Client: My target is 5-carboxymethyl-2-hydroxymuconate isomerase from Shewanella: MPHVIIEYSTNVAAEIDISQLVETAHEAAIATDLFNPDAVKSRAYSCADYVLGTGKINSFIHICVRIMPGRTEAQKQLLTNTVFEAVNALAPQVGGLSVETCDLHKESYRKK

The starting design is a 63-residue minibinder: SLMEEALRLYFEYAKVDKRFAEGLRGRIESFVEENKGKDEELIEAFLKLIINFLQRLLRRAAQ

What does the site look like?

Consultant: It is mostly helical. The binder's helix 2 lies against target Glu85, Asn88, Ala89 and Leu90. Its helix 3 runs from target Leu78 and Thr82, past Ala31, to the acidic Glu23 and Glu27. Every structure and outcome here is computed, not measured in an assay.

Client: How would you classify the effect of R56S on binding?

Consultant: Decreased, in the prediction. Binder Arg56, on helix 3, forms a salt bridge with target Glu27 and rests against Ile30. Serine probably lacks the reach and charge to replace it, though this design cannot be placed reliably on the target.

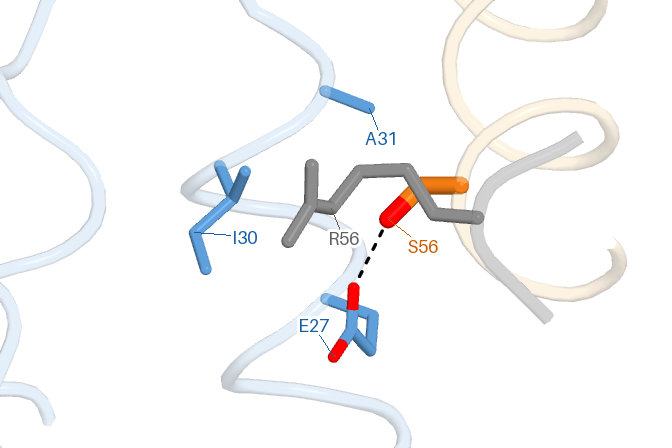
R56S beside target Glu27, Ile30 and Ala31, with the old side chain gray, the new one orange and target residues blue. Dashes in these pictures mark polar contacts in a single prediction; the description keeps to bonds found in a majority of the models.

Client: Could G23F give the binder a tighter hold?

Consultant: No, a much looser hold is predicted. Binder Gly23, on helix 2, only grazes target Ala89. A phenyl ring may be too bulky there, but its position is uncertain.

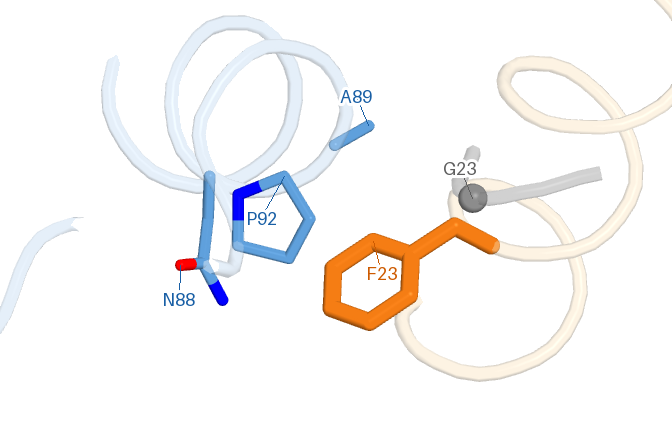
G23F with target Asn88, Ala89 and Pro92.

Client: Is D17S tolerated without loss of affinity?

Consultant: No, predicted affinity falls. Asp17, in a binder loop, hydrogen-bonds to target Gln20. The shorter, neutral serine may be a poorer partner, although there is no dependable pose to confirm that.

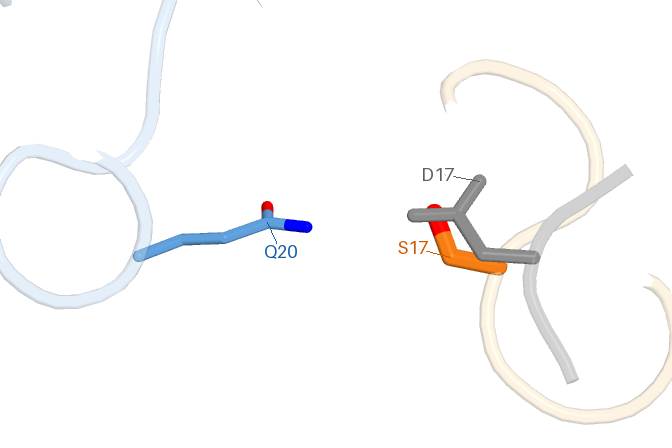
D17S near target Gln20.

Client: Does R56H increase binding, decrease it or leave it unchanged?

Consultant: It decreases modelled binding, and the new contacts are unclear. Histidine is shorter than arginine and mostly neutral, so, like serine, it probably gives up the salt bridge to target Glu27.

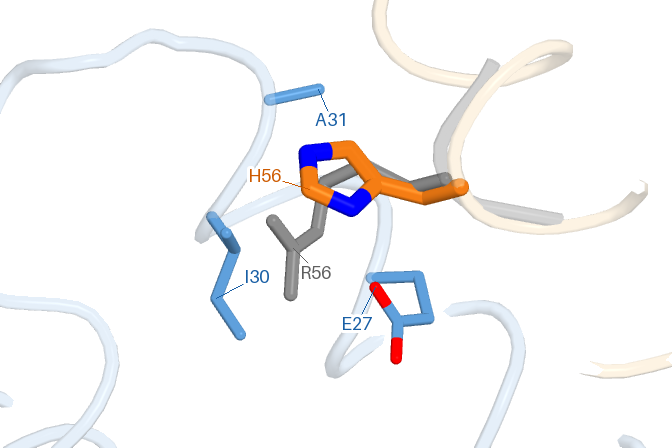
R56H with target Glu27, Ile30 and Ala31.

Client: Might R60K tighten the hold?

Consultant: No, the computed hold stays similar. At this helix 3 position, lysine keeps arginine's salt bridges to target Glu23 and Glu27, suggesting that either long, positive side chain serves. The binder retains Arg60.

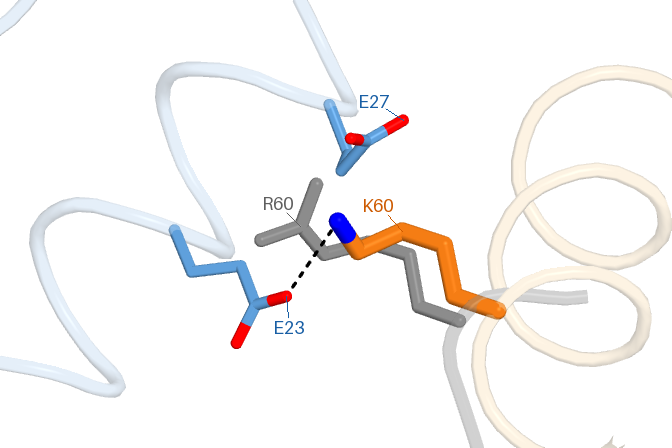
R60K beside target Glu23 and Glu27.

Client: Can the binder take R27K without losing affinity?

Consultant: No, a large loss is predicted. Binder Arg27, on helix 2, lies against target Glu85, Asn88 and Ala89 and forms a salt bridge with the glutamate. Lysine preserves the charge yet yields no reliable pose, so charge alone seems insufficient here.

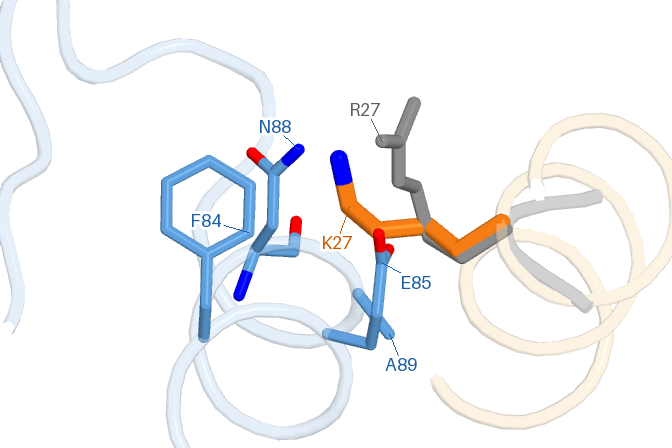
R27K laid onto the earlier design's pose, with target Phe84, Glu85, Asn88 and Ala89.

Client: Which way does I50M move binding, if at all?

Consultant: Predicted binding increases greatly. Binder Ile50, on helix 3, has no consistent target contact, while methionine just brushes target Thr82. Binder Leu49 and Leu57 lose their respective contacts with target Thr82 and Glu27. The flexible, unbranched methionine may let the helix settle better, but the contacts hardly explain so large a gain. I50M is carried forward in the best design so far.

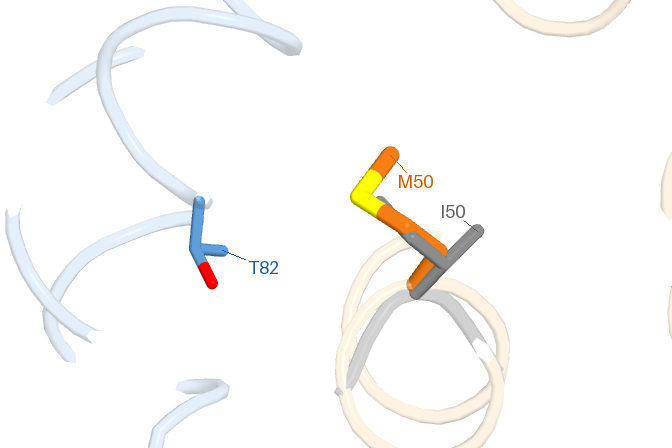
I50M near target Thr82.

Client: Could R27H strengthen that design's hold?

Consultant: No, the expected hold is far looser, with no trustworthy placement. Histidine's short, polar ring probably cannot lie along target Glu85, Asn88 and Ala89 as arginine does.

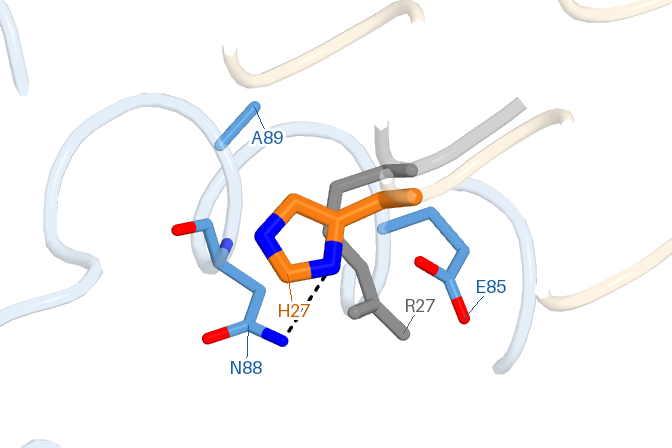
R27H with target Glu85, Asn88 and Ala89.

Client: Is R56H tolerated now that the binder has Met50?

Consultant: No, computed affinity drops sharply. Histidine still touches target Ile30 and Ala31 but loses both the packing and the salt bridge with Glu27. That supports the idea that reaching this glutamate is the arginine's main contribution.

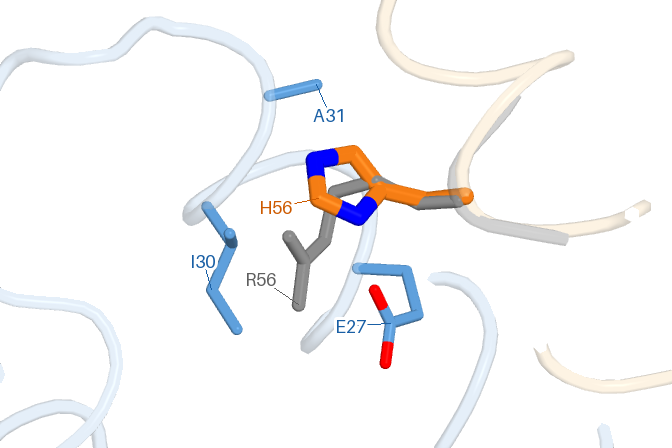
R56H alongside target Glu27, Ile30 and Ala31.

Client: How do you classify F20N?

Consultant: As a large decrease in predicted binding. Binder Phe20, on helix 2, covers target Thr24, Ala89 and Leu90. The small, polar asparagine probably suits that largely nonpolar patch poorly, though where it would sit is unresolved.

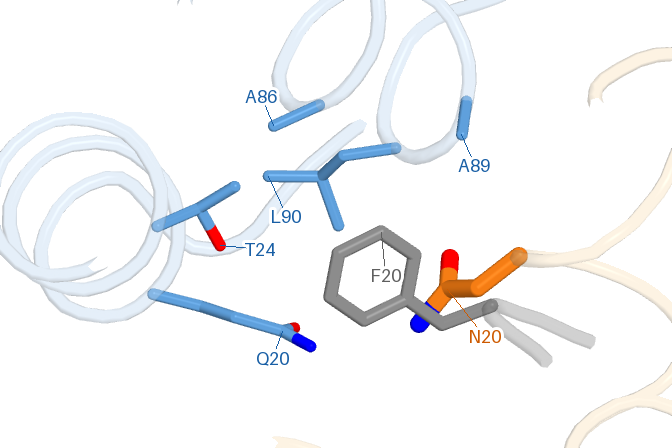
F20N among target Gln20, Thr24, Ala86, Ala89 and Leu90.

Client: Would G23L give a firmer grip?

Consultant: No, the modelled grip is much weaker. Leucine reaches target Ala89 and Pro92, where glycine only skims Ala89, but binder Asp17 loses its hydrogen bond to target Gln20. Taken with G23F, this suggests that bulk here nudges the binder out of position, even when it adds contacts.

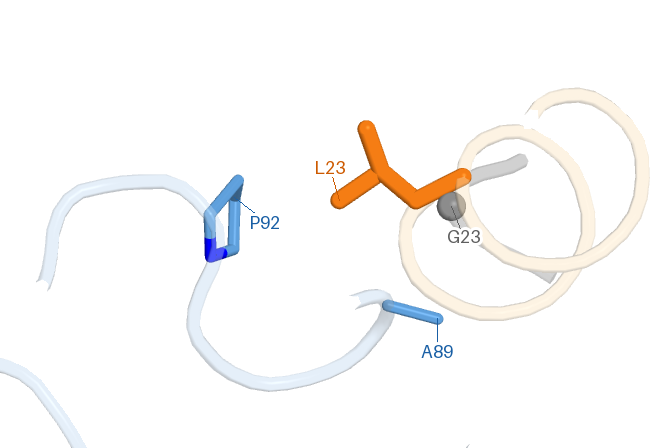
G23L beside target Ala89 and Pro92.

Client: Does affinity survive Y10V?

Consultant: Yes, and predicted affinity even improves greatly. Neither tyrosine nor valine at this helix 1 position makes a lasting contact with the target, so the interface offers no explanation. An effect on how the binder's own helices pack is possible. The best design so far becomes Y10V+I50M.

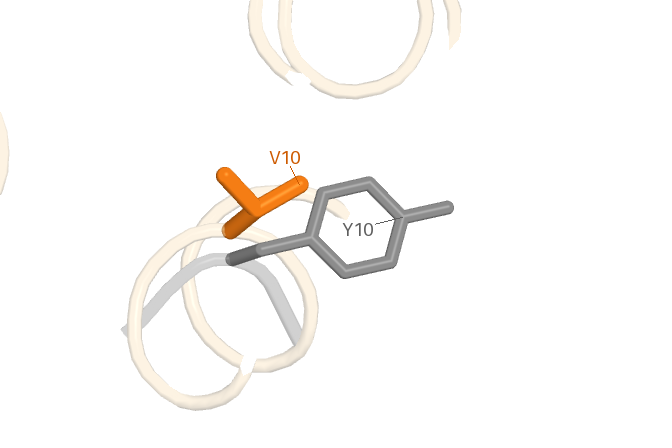
Y10V, with no target residue close enough to be drawn.

Client: Is binding higher, lower or unchanged with F46L?

Consultant: Essentially unchanged, as computed. Binder Phe46, on helix 3, leans on target Glu85, whereas leucine meets Asn81 and Thr82. Binder Phe31 also loses touch with target Asn81. One hydrophobic arrangement seems to substitute for another, and the binder keeps Phe46.

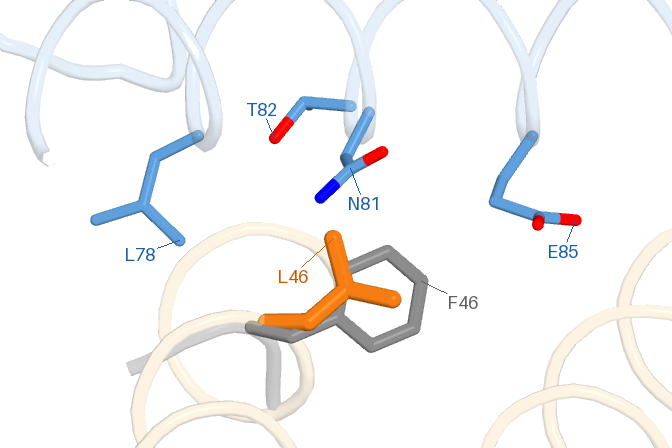
F46L with target Leu78, Asn81, Thr82 and Glu85.

Client: Could L24D make the hold tighter?

Consultant: No, it is predicted to be far looser. Binder Leu24, on helix 2, sits against target Ala89. Aspartate leaves the pose in doubt, but burying a charge against a methyl group is likely to be costly.

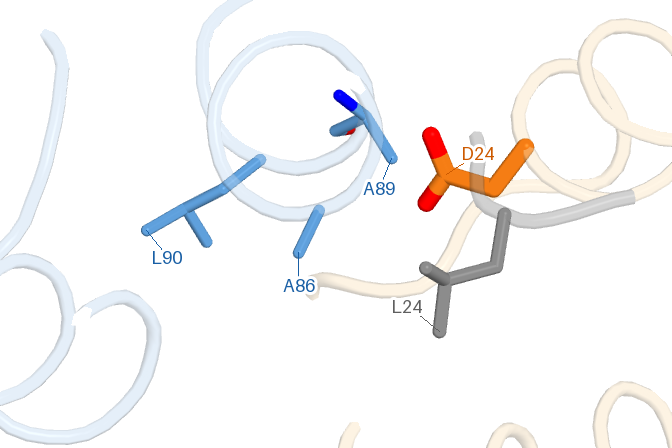
L24D laid onto the earlier design's pose, with target Ala86, Ala89 and Leu90.

Client: Is R27L tolerated?

Consultant: Yes, with expected affinity about unchanged. Leucine still rests on target Glu85 but gives up the salt bridge and the contacts with Asn88 and Ala89. Packing shifts elsewhere too, with binder Leu49 and Phe53 gaining target Ala31, and binder Phe31 losing target Asn81 and Glu85. Nonpolar packing can apparently make up for the bridge in this design. Binder Arg27 stays.

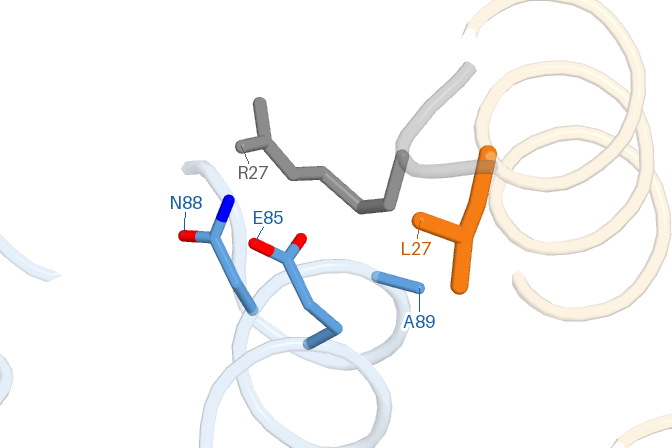
R27L near target Glu85, Asn88 and Ala89.

Client: What is the effect of L49Y on binding?

Consultant: Predicted binding is about unchanged. Binder Leu49, on helix 3, lies against target Thr32 and Leu78, and tyrosine touches the same pair, while binder Arg56 slips away from target Ala31. There seems to be room for the larger ring but no benefit from it, so the mutation is not kept.

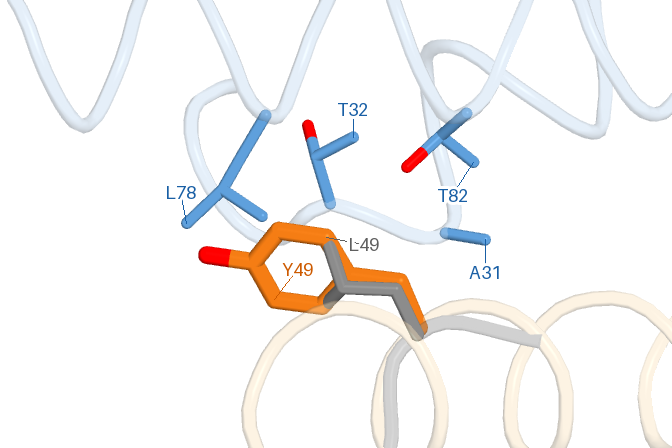
L49Y with target Ala31, Thr32, Leu78 and Thr82.

Client: Might R27N give a tighter hold?

Consultant: No, the computed hold is much looser. Asparagine hydrogen-bonds to target Glu85, including its backbone, but lacks arginine's salt bridge and its reach to Asn88 and Ala89. Leucine lacks those too, so the difference may be that asparagine's hydrogen bonds do not repay the cost of taking a polar group out of water.

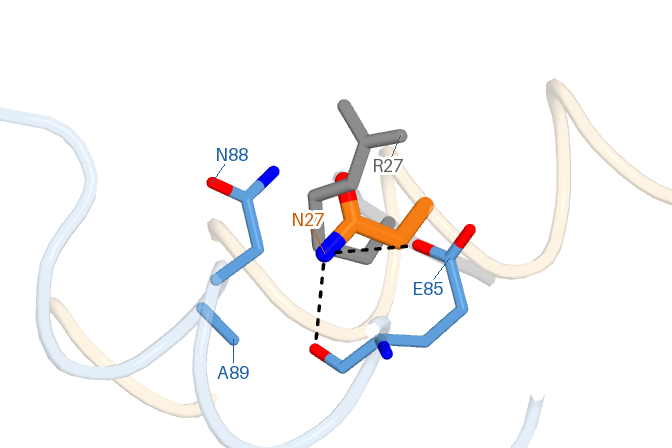
R27N beside target Glu85, Asn88 and Ala89.

Client: Is L24H tolerated without loss of affinity?

Consultant: No, modelled affinity falls steeply. Histidine keeps leucine's contact with target Ala89 and adds Ala86, so lost contacts do not account for it. As with aspartate, the likely trouble is a polar side chain facing a nonpolar surface, since alanine's methyl group offers no hydrogen-bond partner.

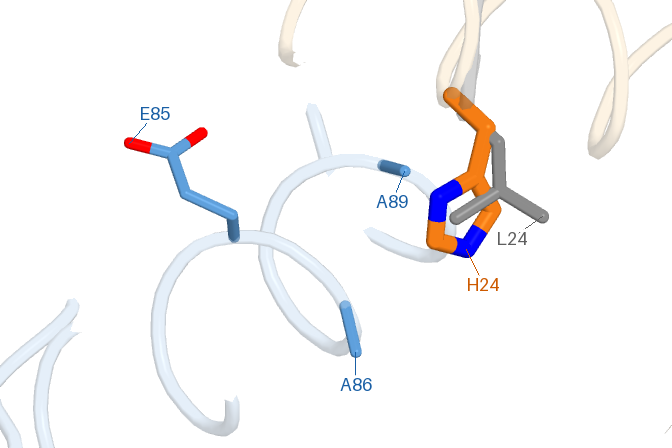
L24H with target Glu85, Ala86 and Ala89.

Client: Does L49A raise binding, lower it or leave it alone?

Consultant: It raises predicted binding. Alanine gives up leucine's contacts with target Thr32 and Leu78 and sits against Thr82, which binder Phe46 now touches too. The smaller side chain may let helix 3 draw closer there. The gain comes even though binder Glu34 ends up near the like-charged target Glu85 and binder Arg56 loses target Ala31. L49A is carried forward.

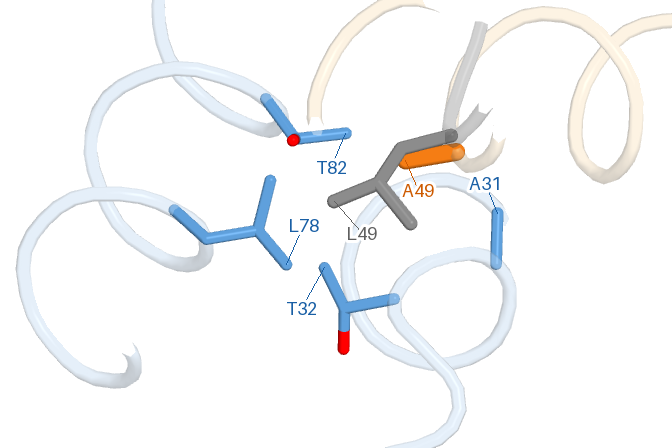
L49A among target Ala31, Thr32, Leu78 and Thr82.

Client: Which design is best overall?

Consultant: Y10V+L49A+I50M. It is predicted to bind far better than the start, and its interface is modelled with confidence. Its sequence is: SLMEEALRLVFEYAKVDKRFAEGLRGRIESFVEENKGKDEELIEAFLKAMINFLQRLLRRAAQ

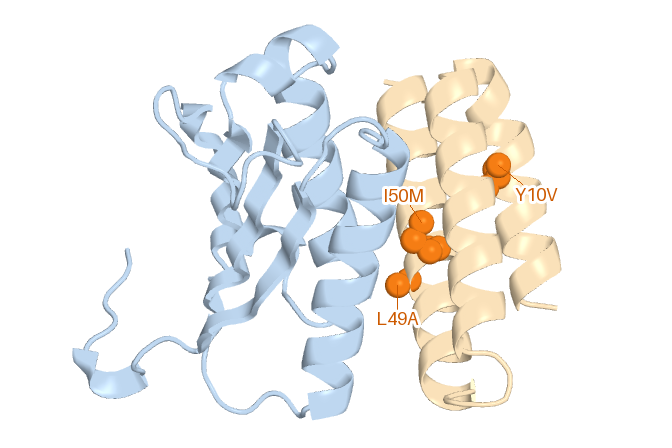
The whole final complex, with the target pale blue, the binder pale orange and the side chains of Y10V+L49A+I50M as orange spheres.

Client: So what does this target want from a binder?

Consultant: On the binder's helix 2, the predictions favor hydrophobic Phe20 and Leu24 over the patch around target Ala89, with tiny Gly23 beside them. Avoid polar side chains at binder positions 20 and 24, and bulk at 23. Position 27 takes arginine or leucine against target Glu85, whereas lysine, histidine and asparagine fare far worse. In the preceding loop, Asp17 is preferred to serine as a partner for target Gln20.

On helix 3, they favor long, positive side chains facing target Glu23 and Glu27: arginine at binder position 56, where serine and histidine fall short, and arginine or lysine at 60. Near target Thr82, they favor a small alanine at binder position 49 and methionine at 50, with either phenylalanine or leucine at 46. Binder Asn52 and Phe53 also line the interface, but no design varies them. Away from the target, the predictions strongly favor valine over tyrosine at binder position 10, so residues that never touch the site deserve attention too.